Side-chain swaps in a nanobody against acyl carrier protein

The nanobody covers a patch of helix and loop on acyl carrier protein from Hyphomicrobiales. One helix offers alanine, valine and methionine side chains, with acidic residues among them and in the neighboring loops.

Target sequence: MLEGIEPDTLERLLDLVAKEGMVERDALKPDASFEDLGIESADMVVILMAIEEEFGVYIPVDGELAEATTVGDFLKVLSERMKEGAA

Starting binder sequence: QLQLVESGGGLVQAGGSMRLSCAASGTISSYWIGWHRQAPGKQRELVAKIWGGSTGVDDSVKGRFTISRDNTKNTVYLQMNSLKVEDTAVYYCAAYDLSYTYREYWGQGTQVTVSS

The two are predicted to dock like this:
């Protein structure tokens, strides 16, 4: 589990990812790869834009996130950016 | 500056069909394109997407809605079949830049009203 993200916020975040990525909520396990989920890099861009709109967190698509291959990797990058936005 | 204009909305009886069009002012072959809808009192939701040769639709419209694209006309379509009253919403098309500039473009929306 990622420190610094409230449980309610994590649930809302994952619900948003499932909706925008058109995947089953139960499939969003930390070790699930985006390739296996059918989430292409283009889909990730749109998910990130939805996250920015909902949570006010901006994440460049060409940075650390470009190398994230799993849901867990993605959540780590988000957690770091949410801490920066809170500062 | 990409401009998007939705058309094709209107009144339709439940069980009917309707095709929405999203005409773009320029080349869209490299864009991620989505159809969103917003029903009264509800949040806007993505209902269909197209990227390259891949398409997807929300579970609530699976088997009923189909998204397609004609790159020669710079137009994306949403074919809506077996329409239900709960499909009543303003439908928006959105185009998302896949380049490092990370830009999004939205149309003004077209109203779809499904009567029972």
């Amino acid at each position: 589990m990622l420190e610094g993200i409230e449980p309610d916020t994590l649930e809302r975040l994952l619900d948003l990812v499932a909706k925008e990525g058109m995947v089953e909520r139960d499939a969003l396990k930390p070790d699930a790869s985006f390739e296996d989920l059918g989430i292409e890099s283009a889909d990730m861009v749109v998910i990130l834009m939805a996250i920015e709109e909902e949570f006010g967190v901006y994440i460049p698509v060409d940075g650390e996130l470009a190398e994230a291959t799993t849901v867990g990797d993605f959540l780590k990058v988000l957690s770091e950016r949410m801490k920066e936005g809170a500062a | 500056q990409l401009q998007l204009v939705e058309s094709g909305g209107g009144l339709v009886q439940a069980g009917g069909s309707m095709r929405l069009s999203c005409a773009a002012s320029g080349t869209i072959s490299s864009y991620w394109i989505g159809w969103h809808r917003q029903a009264p009192g509800k949040q806007r939701e993505l209902v269909a997407k197209i990227w390259g040769g891949s398409t997807g639709v929300d579970d609530s419209v699976k088997g009923r809605f189909t998204i397609s694209r004609d790159n020669t006309k710079n137009t994306v379509y949403l074919q809506m079949n077996s329409l239900k009253v709960e499909d009543t919403a303003v439908y928006y098309c959105a185009a998302y830049d896949l380049s490092y500039t990370y830009r999004e473009y939205w149309g003004q929306g077209t109203q779809v009203t499904v009567s029972s």

All structures and effects on binding described here come from prediction, not from laboratory measurement. Residues are numbered sequentially along each chain, not by an antibody scheme. Each design is made from the running best, initially the starting binder, and its swaps are kept only where stated.

The first design carries Lys49→Leu + Tyr102→Ile, in CDR2 and CDR3. The starting binder cannot be placed reliably on the target, so neither original residue has known partners. The predicted verdict on binding is that it worsens. The variant's placement is also uncertain, and the loss of a charge cannot be separated from the loss of a ring.

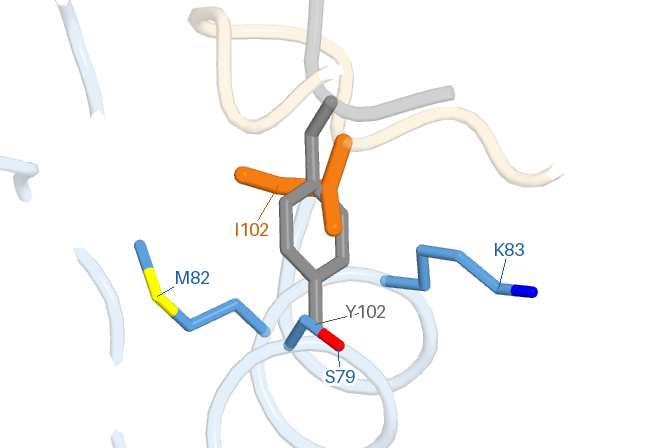
Tyr102→Ile is shown with the old binder laid onto the new pose, the old side chain gray, the new one orange, and target Ser79, Met82 and Lys83 blue. Each close-up shows one of several predicted models, with close polar atoms joined by dashes; only those that persist from model to model count as bonds in the text.

Trp51→Asp replaces a CDR2 aromatic, its contacts undefined, with a small acid. Relative to the running best, it seems to disfavor the modeled complex. No dependable pose emerges, though added negative charge plausibly suits this acidic surface poorly.

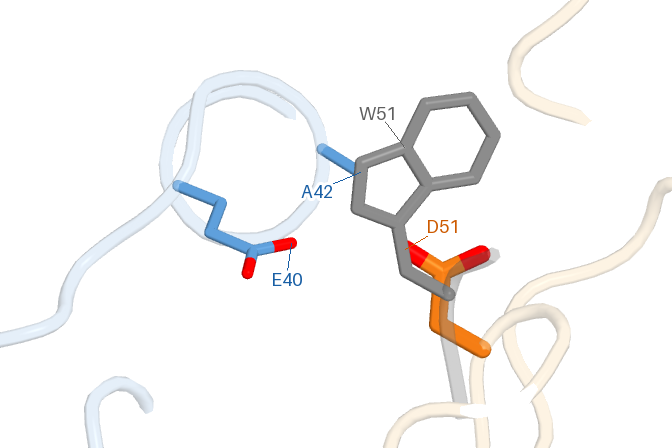
Trp51→Asp is shown with target Glu40 and Ala42.

Tyr96→Leu trades a CDR3 ring, also without assigned partners, for a branched hydrocarbon. Compared with the running best, it produces roughly equivalent predicted binding. Leucine rests against target Met49, a sensible nonpolar pairing that brings no clear advantage.

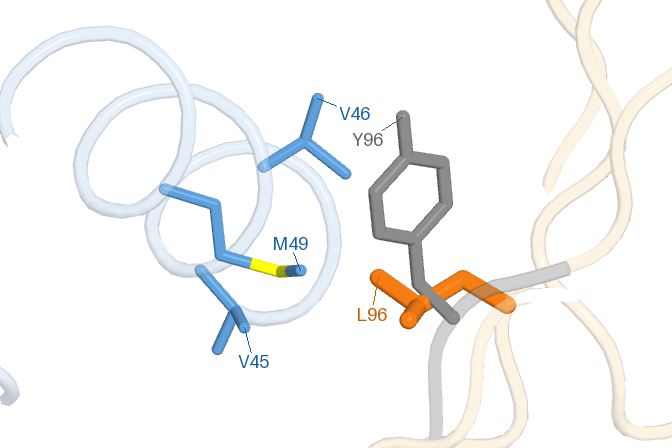
Tyr96→Leu is shown with target Val45, Val46 and Met49.

Trp32→Phe + Leu98→Met alters CDR1 and CDR3 residues whose starting contacts are unresolved. When the pair is modeled, the complex is destabilized. Both positions stay hydrophobic, so shape may matter, but there is no trustworthy structure and neither swap can be singled out.

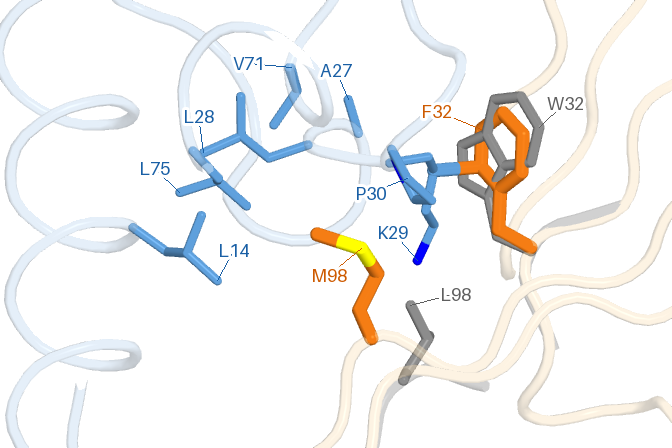
Trp32→Phe + Leu98→Met is shown with the old binder laid onto the new pose, beside target residues including Leu14, Leu28, Val71 and Leu75.

Trp32→Ile changes the same CDR1 tryptophan alone. Introducing it is expected to lower binding. The pose remains unsettled, but the result suggests that hydrophobicity alone cannot stand in for the broad indole ring and its hydrogen-bond donor.

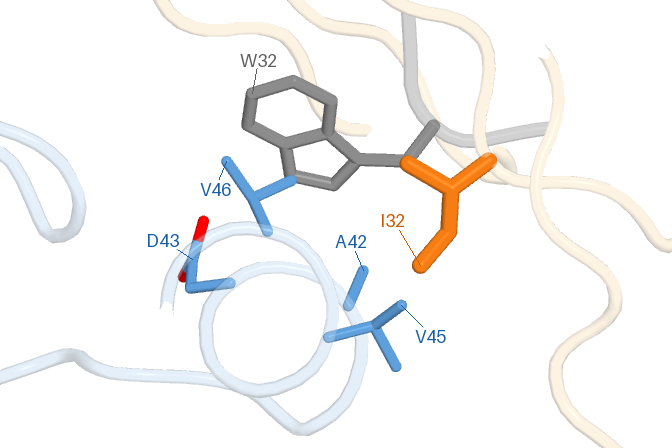
Trp32→Ile is shown with target Ala42, Asp43, Val45 and Val46.

Gly56→Ala + Arg103→Ser adds a methyl group in CDR2 and removes a long cation from CDR3, at positions with no established contacts. Carrying both, the binder is improved in predicted binding and becomes the running best. It now has a defined pose, in which Ala56 grazes target Met22 and Ser103 makes no consistent contact. A stiffer CDR2 or the removal of an awkward arginine could be responsible.

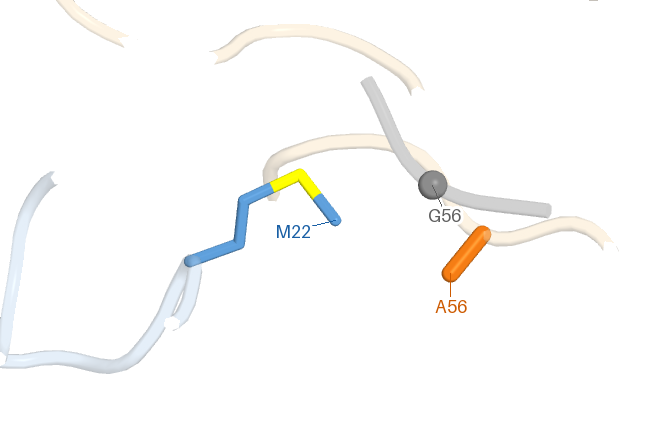
Gly56→Ala is shown with target Met22.

Glu104→Leu replaces a CDR3 acid that lies against target Met49 and near the like charge of target Glu53. The computed verdict is much worse binding, and the pose becomes unreliable. Removing a repulsion might have been expected to help, so the contacts do not explain this result.

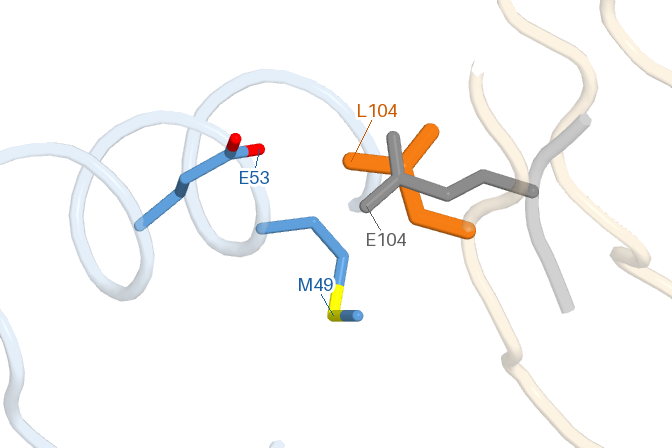
Glu104→Leu is shown with target Met49 and Glu53.

Leu98→Ile moves the branch point of a CDR3 side chain that sits on target Ala42, Val45 and Val46. Relative to the running best, it seems to favor the modeled complex strongly, and it is kept. Isoleucine touches Ala42 and Val45, while binder framework residue Gln43 gains a hydrogen bond to target Lys19. Branching nearer the backbone may seat the loop, and with it the whole binder, more snugly.

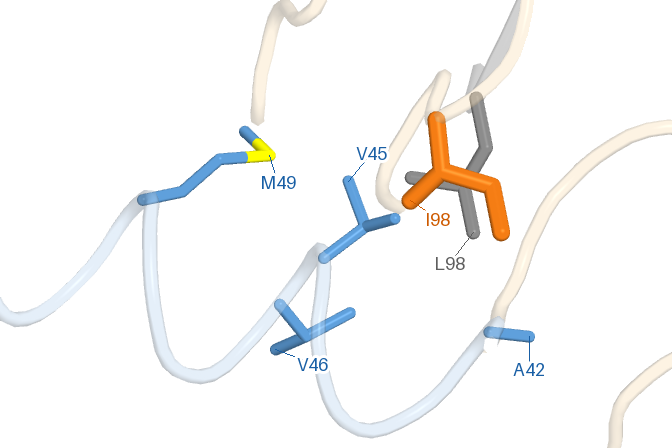
Leu98→Ile is shown with target Ala42, Val45, Val46 and Met49.

Tyr96→Leu returns in this new background, where the tyrosine lies across target Val46 and Met49. Compared with the running best, it produces far looser predicted binding, with no credible pose. The same swap was neutral earlier, perhaps because the ring matters only once the binder is well seated.

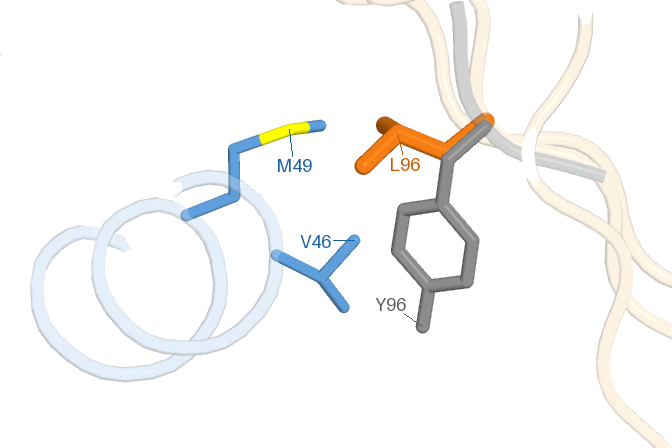
Tyr96→Leu is shown with the variant laid onto the earlier design's pose, beside target Val46 and Met49.

Ser54→Lys lengthens a CDR2 residue that hydrogen-bonds to target Glu40. When it is modeled, the complex is greatly destabilized. The new lysine leans on Glu40 and forms a salt bridge with it, but binder Lys49 loses its own bridge to that acid. The lysines probably compete, so the added charge displaces an existing interaction.

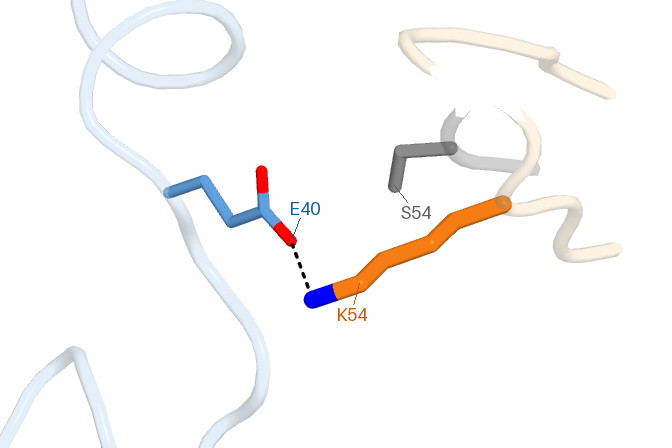
Ser54→Lys is shown with target Glu40.

Ala56→Lys extends the CDR2 residue that only brushes target Met22. Introducing it is predicted to raise binding, and this design becomes the running best. Lys56 packs against Met22 and hydrogen-bonds to the backbone of target Gly21, Met22, Leu37 and Gly38. Its hydrocarbon stem likely suits the methionine, while its amine reaches carbonyl oxygens that alanine cannot.

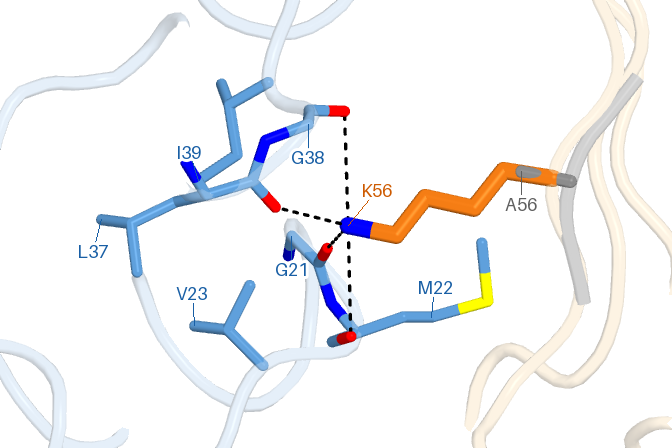
Ala56→Lys is shown with target residues including Gly21, Met22, Leu37 and Gly38.

Val57→Ile + Ser103→Thr slightly enlarges CDR2 and CDR3 residues that skim target Met22 and Met49, respectively. Carrying both, the binder is essentially unchanged in predicted binding. The contacts stay marginal, as would be expected at the rim of an interface.

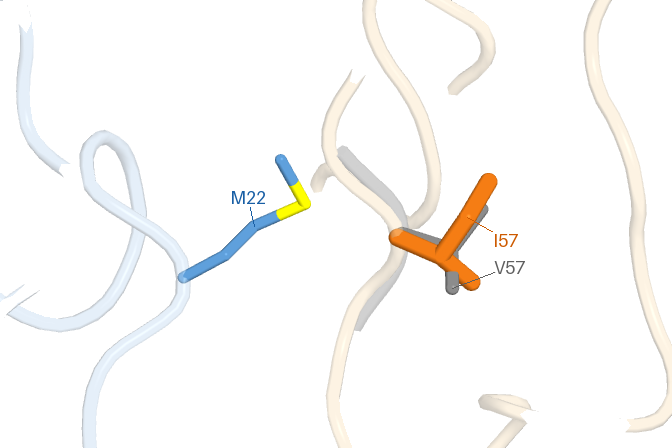
Val57→Ile is shown with target Met22.

Tyr102→Val shrinks a CDR3 residue that covers target Val45, Met49 and Val61. The verdict on predicted binding is that it worsens. Valine keeps Val45 and Met49 but loses Val61, and renewed packing of binder Glu104 against Met49 does not compensate. The ring's reach appears to matter.

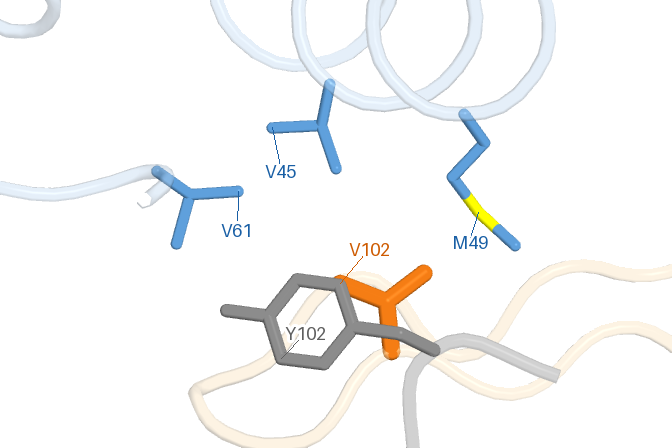
Tyr102→Val is shown with target Val45, Met49 and Val61.

Trp32→Arg replaces the CDR1 indole that rests on target Ala42 and Val46 and hydrogen-bonds to Asp43. Relative to the running best, it seems to disfavor the modeled complex heavily. Arginine retains Val46, forms salt bridges with target Glu20 and Asp43, and bonds to the Glu20 backbone. However, the Ala42 contact goes, binder Lys49 loses its bridge to target Glu40, and binder Lys56 loses its bonds to target Gly21 and Leu37. The new charge pairs apparently cannot repay the lost ring and disturbed CDR2 network.

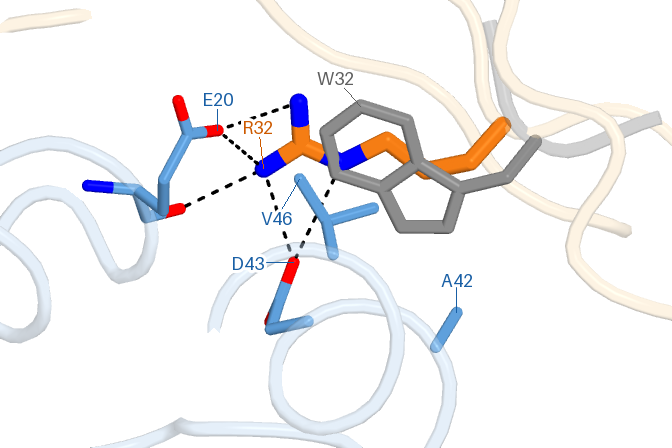
Trp32→Arg is shown with target Glu20, Ala42, Asp43 and Val46.

Lys49→Arg changes the CDR2 cation that lies along target Met22 and bridges Glu40 and Asp43. Compared with the running best, it produces about equivalent computed binding. Arginine makes the same contacts, suggesting that either long, positive side chain serves.

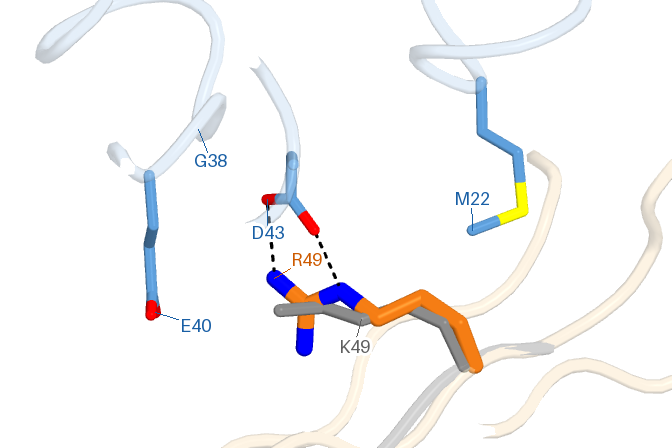
Lys49→Arg is shown with target Met22, Gly38, Glu40 and Asp43.

Val57→Leu + Tyr102→Asp alters both the light contact with target Met22 and the ring over target Val45, Met49 and Val61. When the pair is modeled, the complex is severely destabilized. Leu57 still just grazes Met22, while Asp102 keeps only a faint touch on Met49. A short acid facing a nonpolar patch is the likelier cause, though this design does not isolate it.

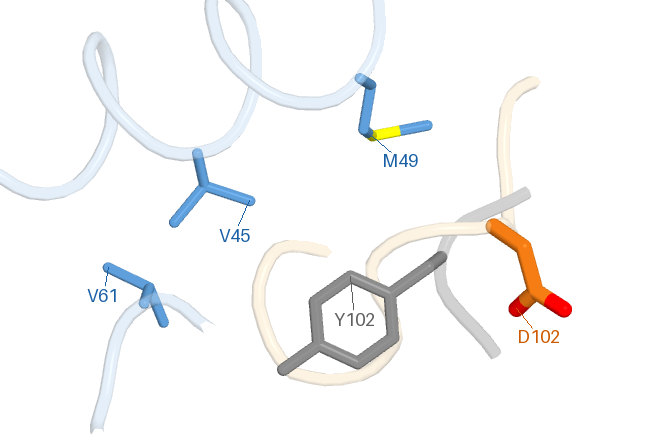
Tyr102→Asp is shown with target Val45, Met49 and Val61.

Lys56→Gly removes the side chain that lies on target Met22 and bonds to the surrounding backbone. Introducing it is expected to lower binding. Glycine scarcely meets Met22 and the hydrogen bonds vanish, supporting the inference that lysine's length and amine are useful here.

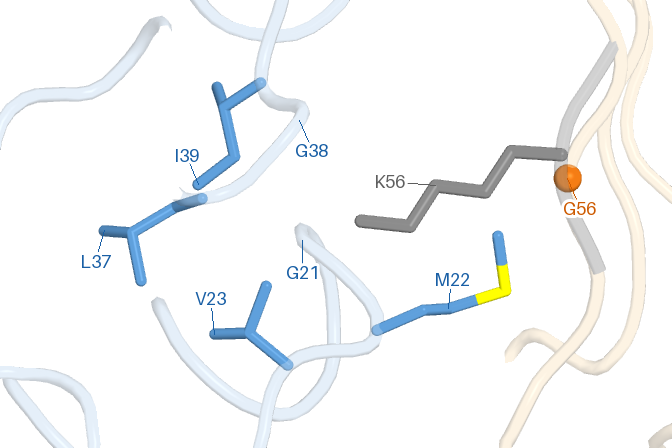
Lys56→Gly is shown with target residues including Gly21, Met22, Leu37 and Gly38.

Trp51→Val reduces the CDR2 residue that covers target Ala42. Carrying it, the binder is greatly impaired in predicted binding. Valine still meets Ala42, but binder Lys56 loses its bond to target Gly38. These modest changes explain the drop only partly, and the indole's bulk may also brace the loop.

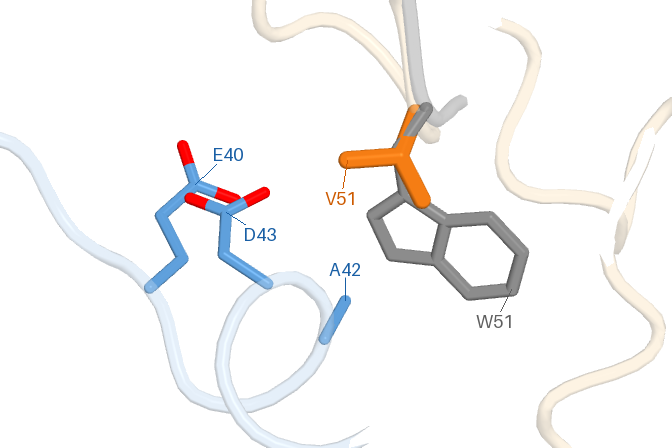
Trp51→Val is shown with target Glu40, Ala42 and Asp43.

Trp51→Glu + Ile98→Leu changes residues that share target Ala42, with the isoleucine also touching Val45. The computed verdict is far worse binding, and the binder can no longer be placed with confidence. Both swaps may contribute, since other replacements of Trp51 fare poorly and leucine at 98 trails isoleucine.

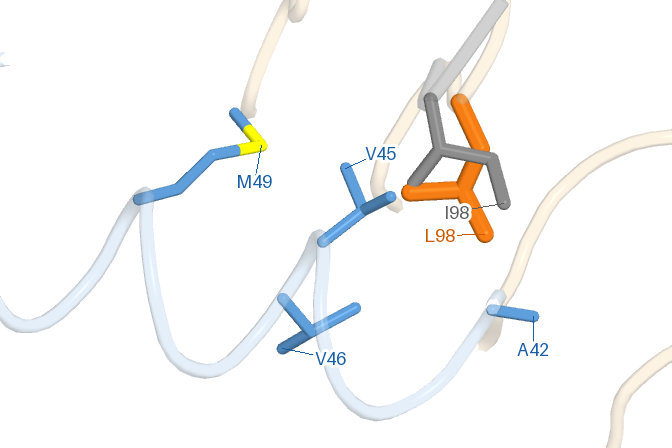
Ile98→Leu is shown with target Ala42, Val45, Val46 and Met49.

The best design overall is the one produced by Ala56→Lys. It differs from the start by Gly56→Lys + Leu98→Ile + Arg103→Ser, has a confidently modeled interface, and is predicted to bind far better.

Final binder sequence: QLQLVESGGGLVQAGGSMRLSCAASGTISSYWIGWHRQAPGKQRELVAKIWGGSTKVDDSVKGRFTISRDNTKNTVYLQMNSLKVEDTAVYYCAAYDISYTYSEYWGQGTQVTVSS

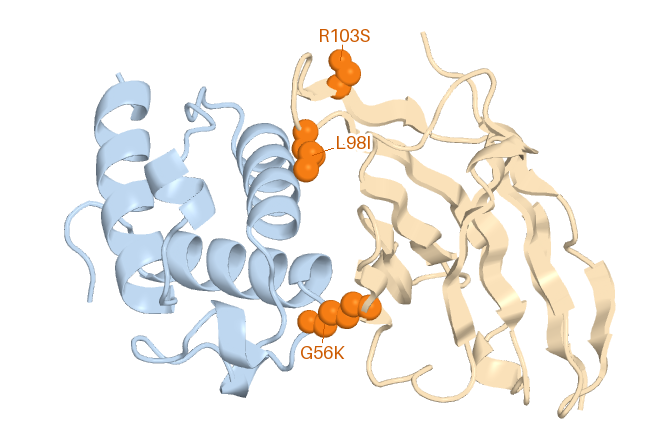
The final complex is shown with the target pale blue, the binder pale orange, and side chains that differ from the start as orange spheres.

The predictions favor a binder that covers the target's nonpolar helix face, from Ala42 to Met49, with large, well-shaped side chains: tryptophan at binder positions 32 and 51, tyrosine at 96 and 102, and isoleucine over leucine at 98. Beside that core, they favor lysine or arginine at 49 to pair with target Glu40 and Asp43, a small hydrogen-bonding serine at 54, and lysine at 56 to reach the target backbone around Gly21 and Gly38. Binder positions 57 and 103 appear to tolerate conservative swaps, while Glu104 is best retained despite its like-charged neighbor.

The predictions disfavor shrinking the aromatics or replacing them with acids, and they disfavor new cations at binder positions 32 and 54. On this acidic target, added positive charge appears to help where it finds partners of its own and leaves the existing salt bridges intact.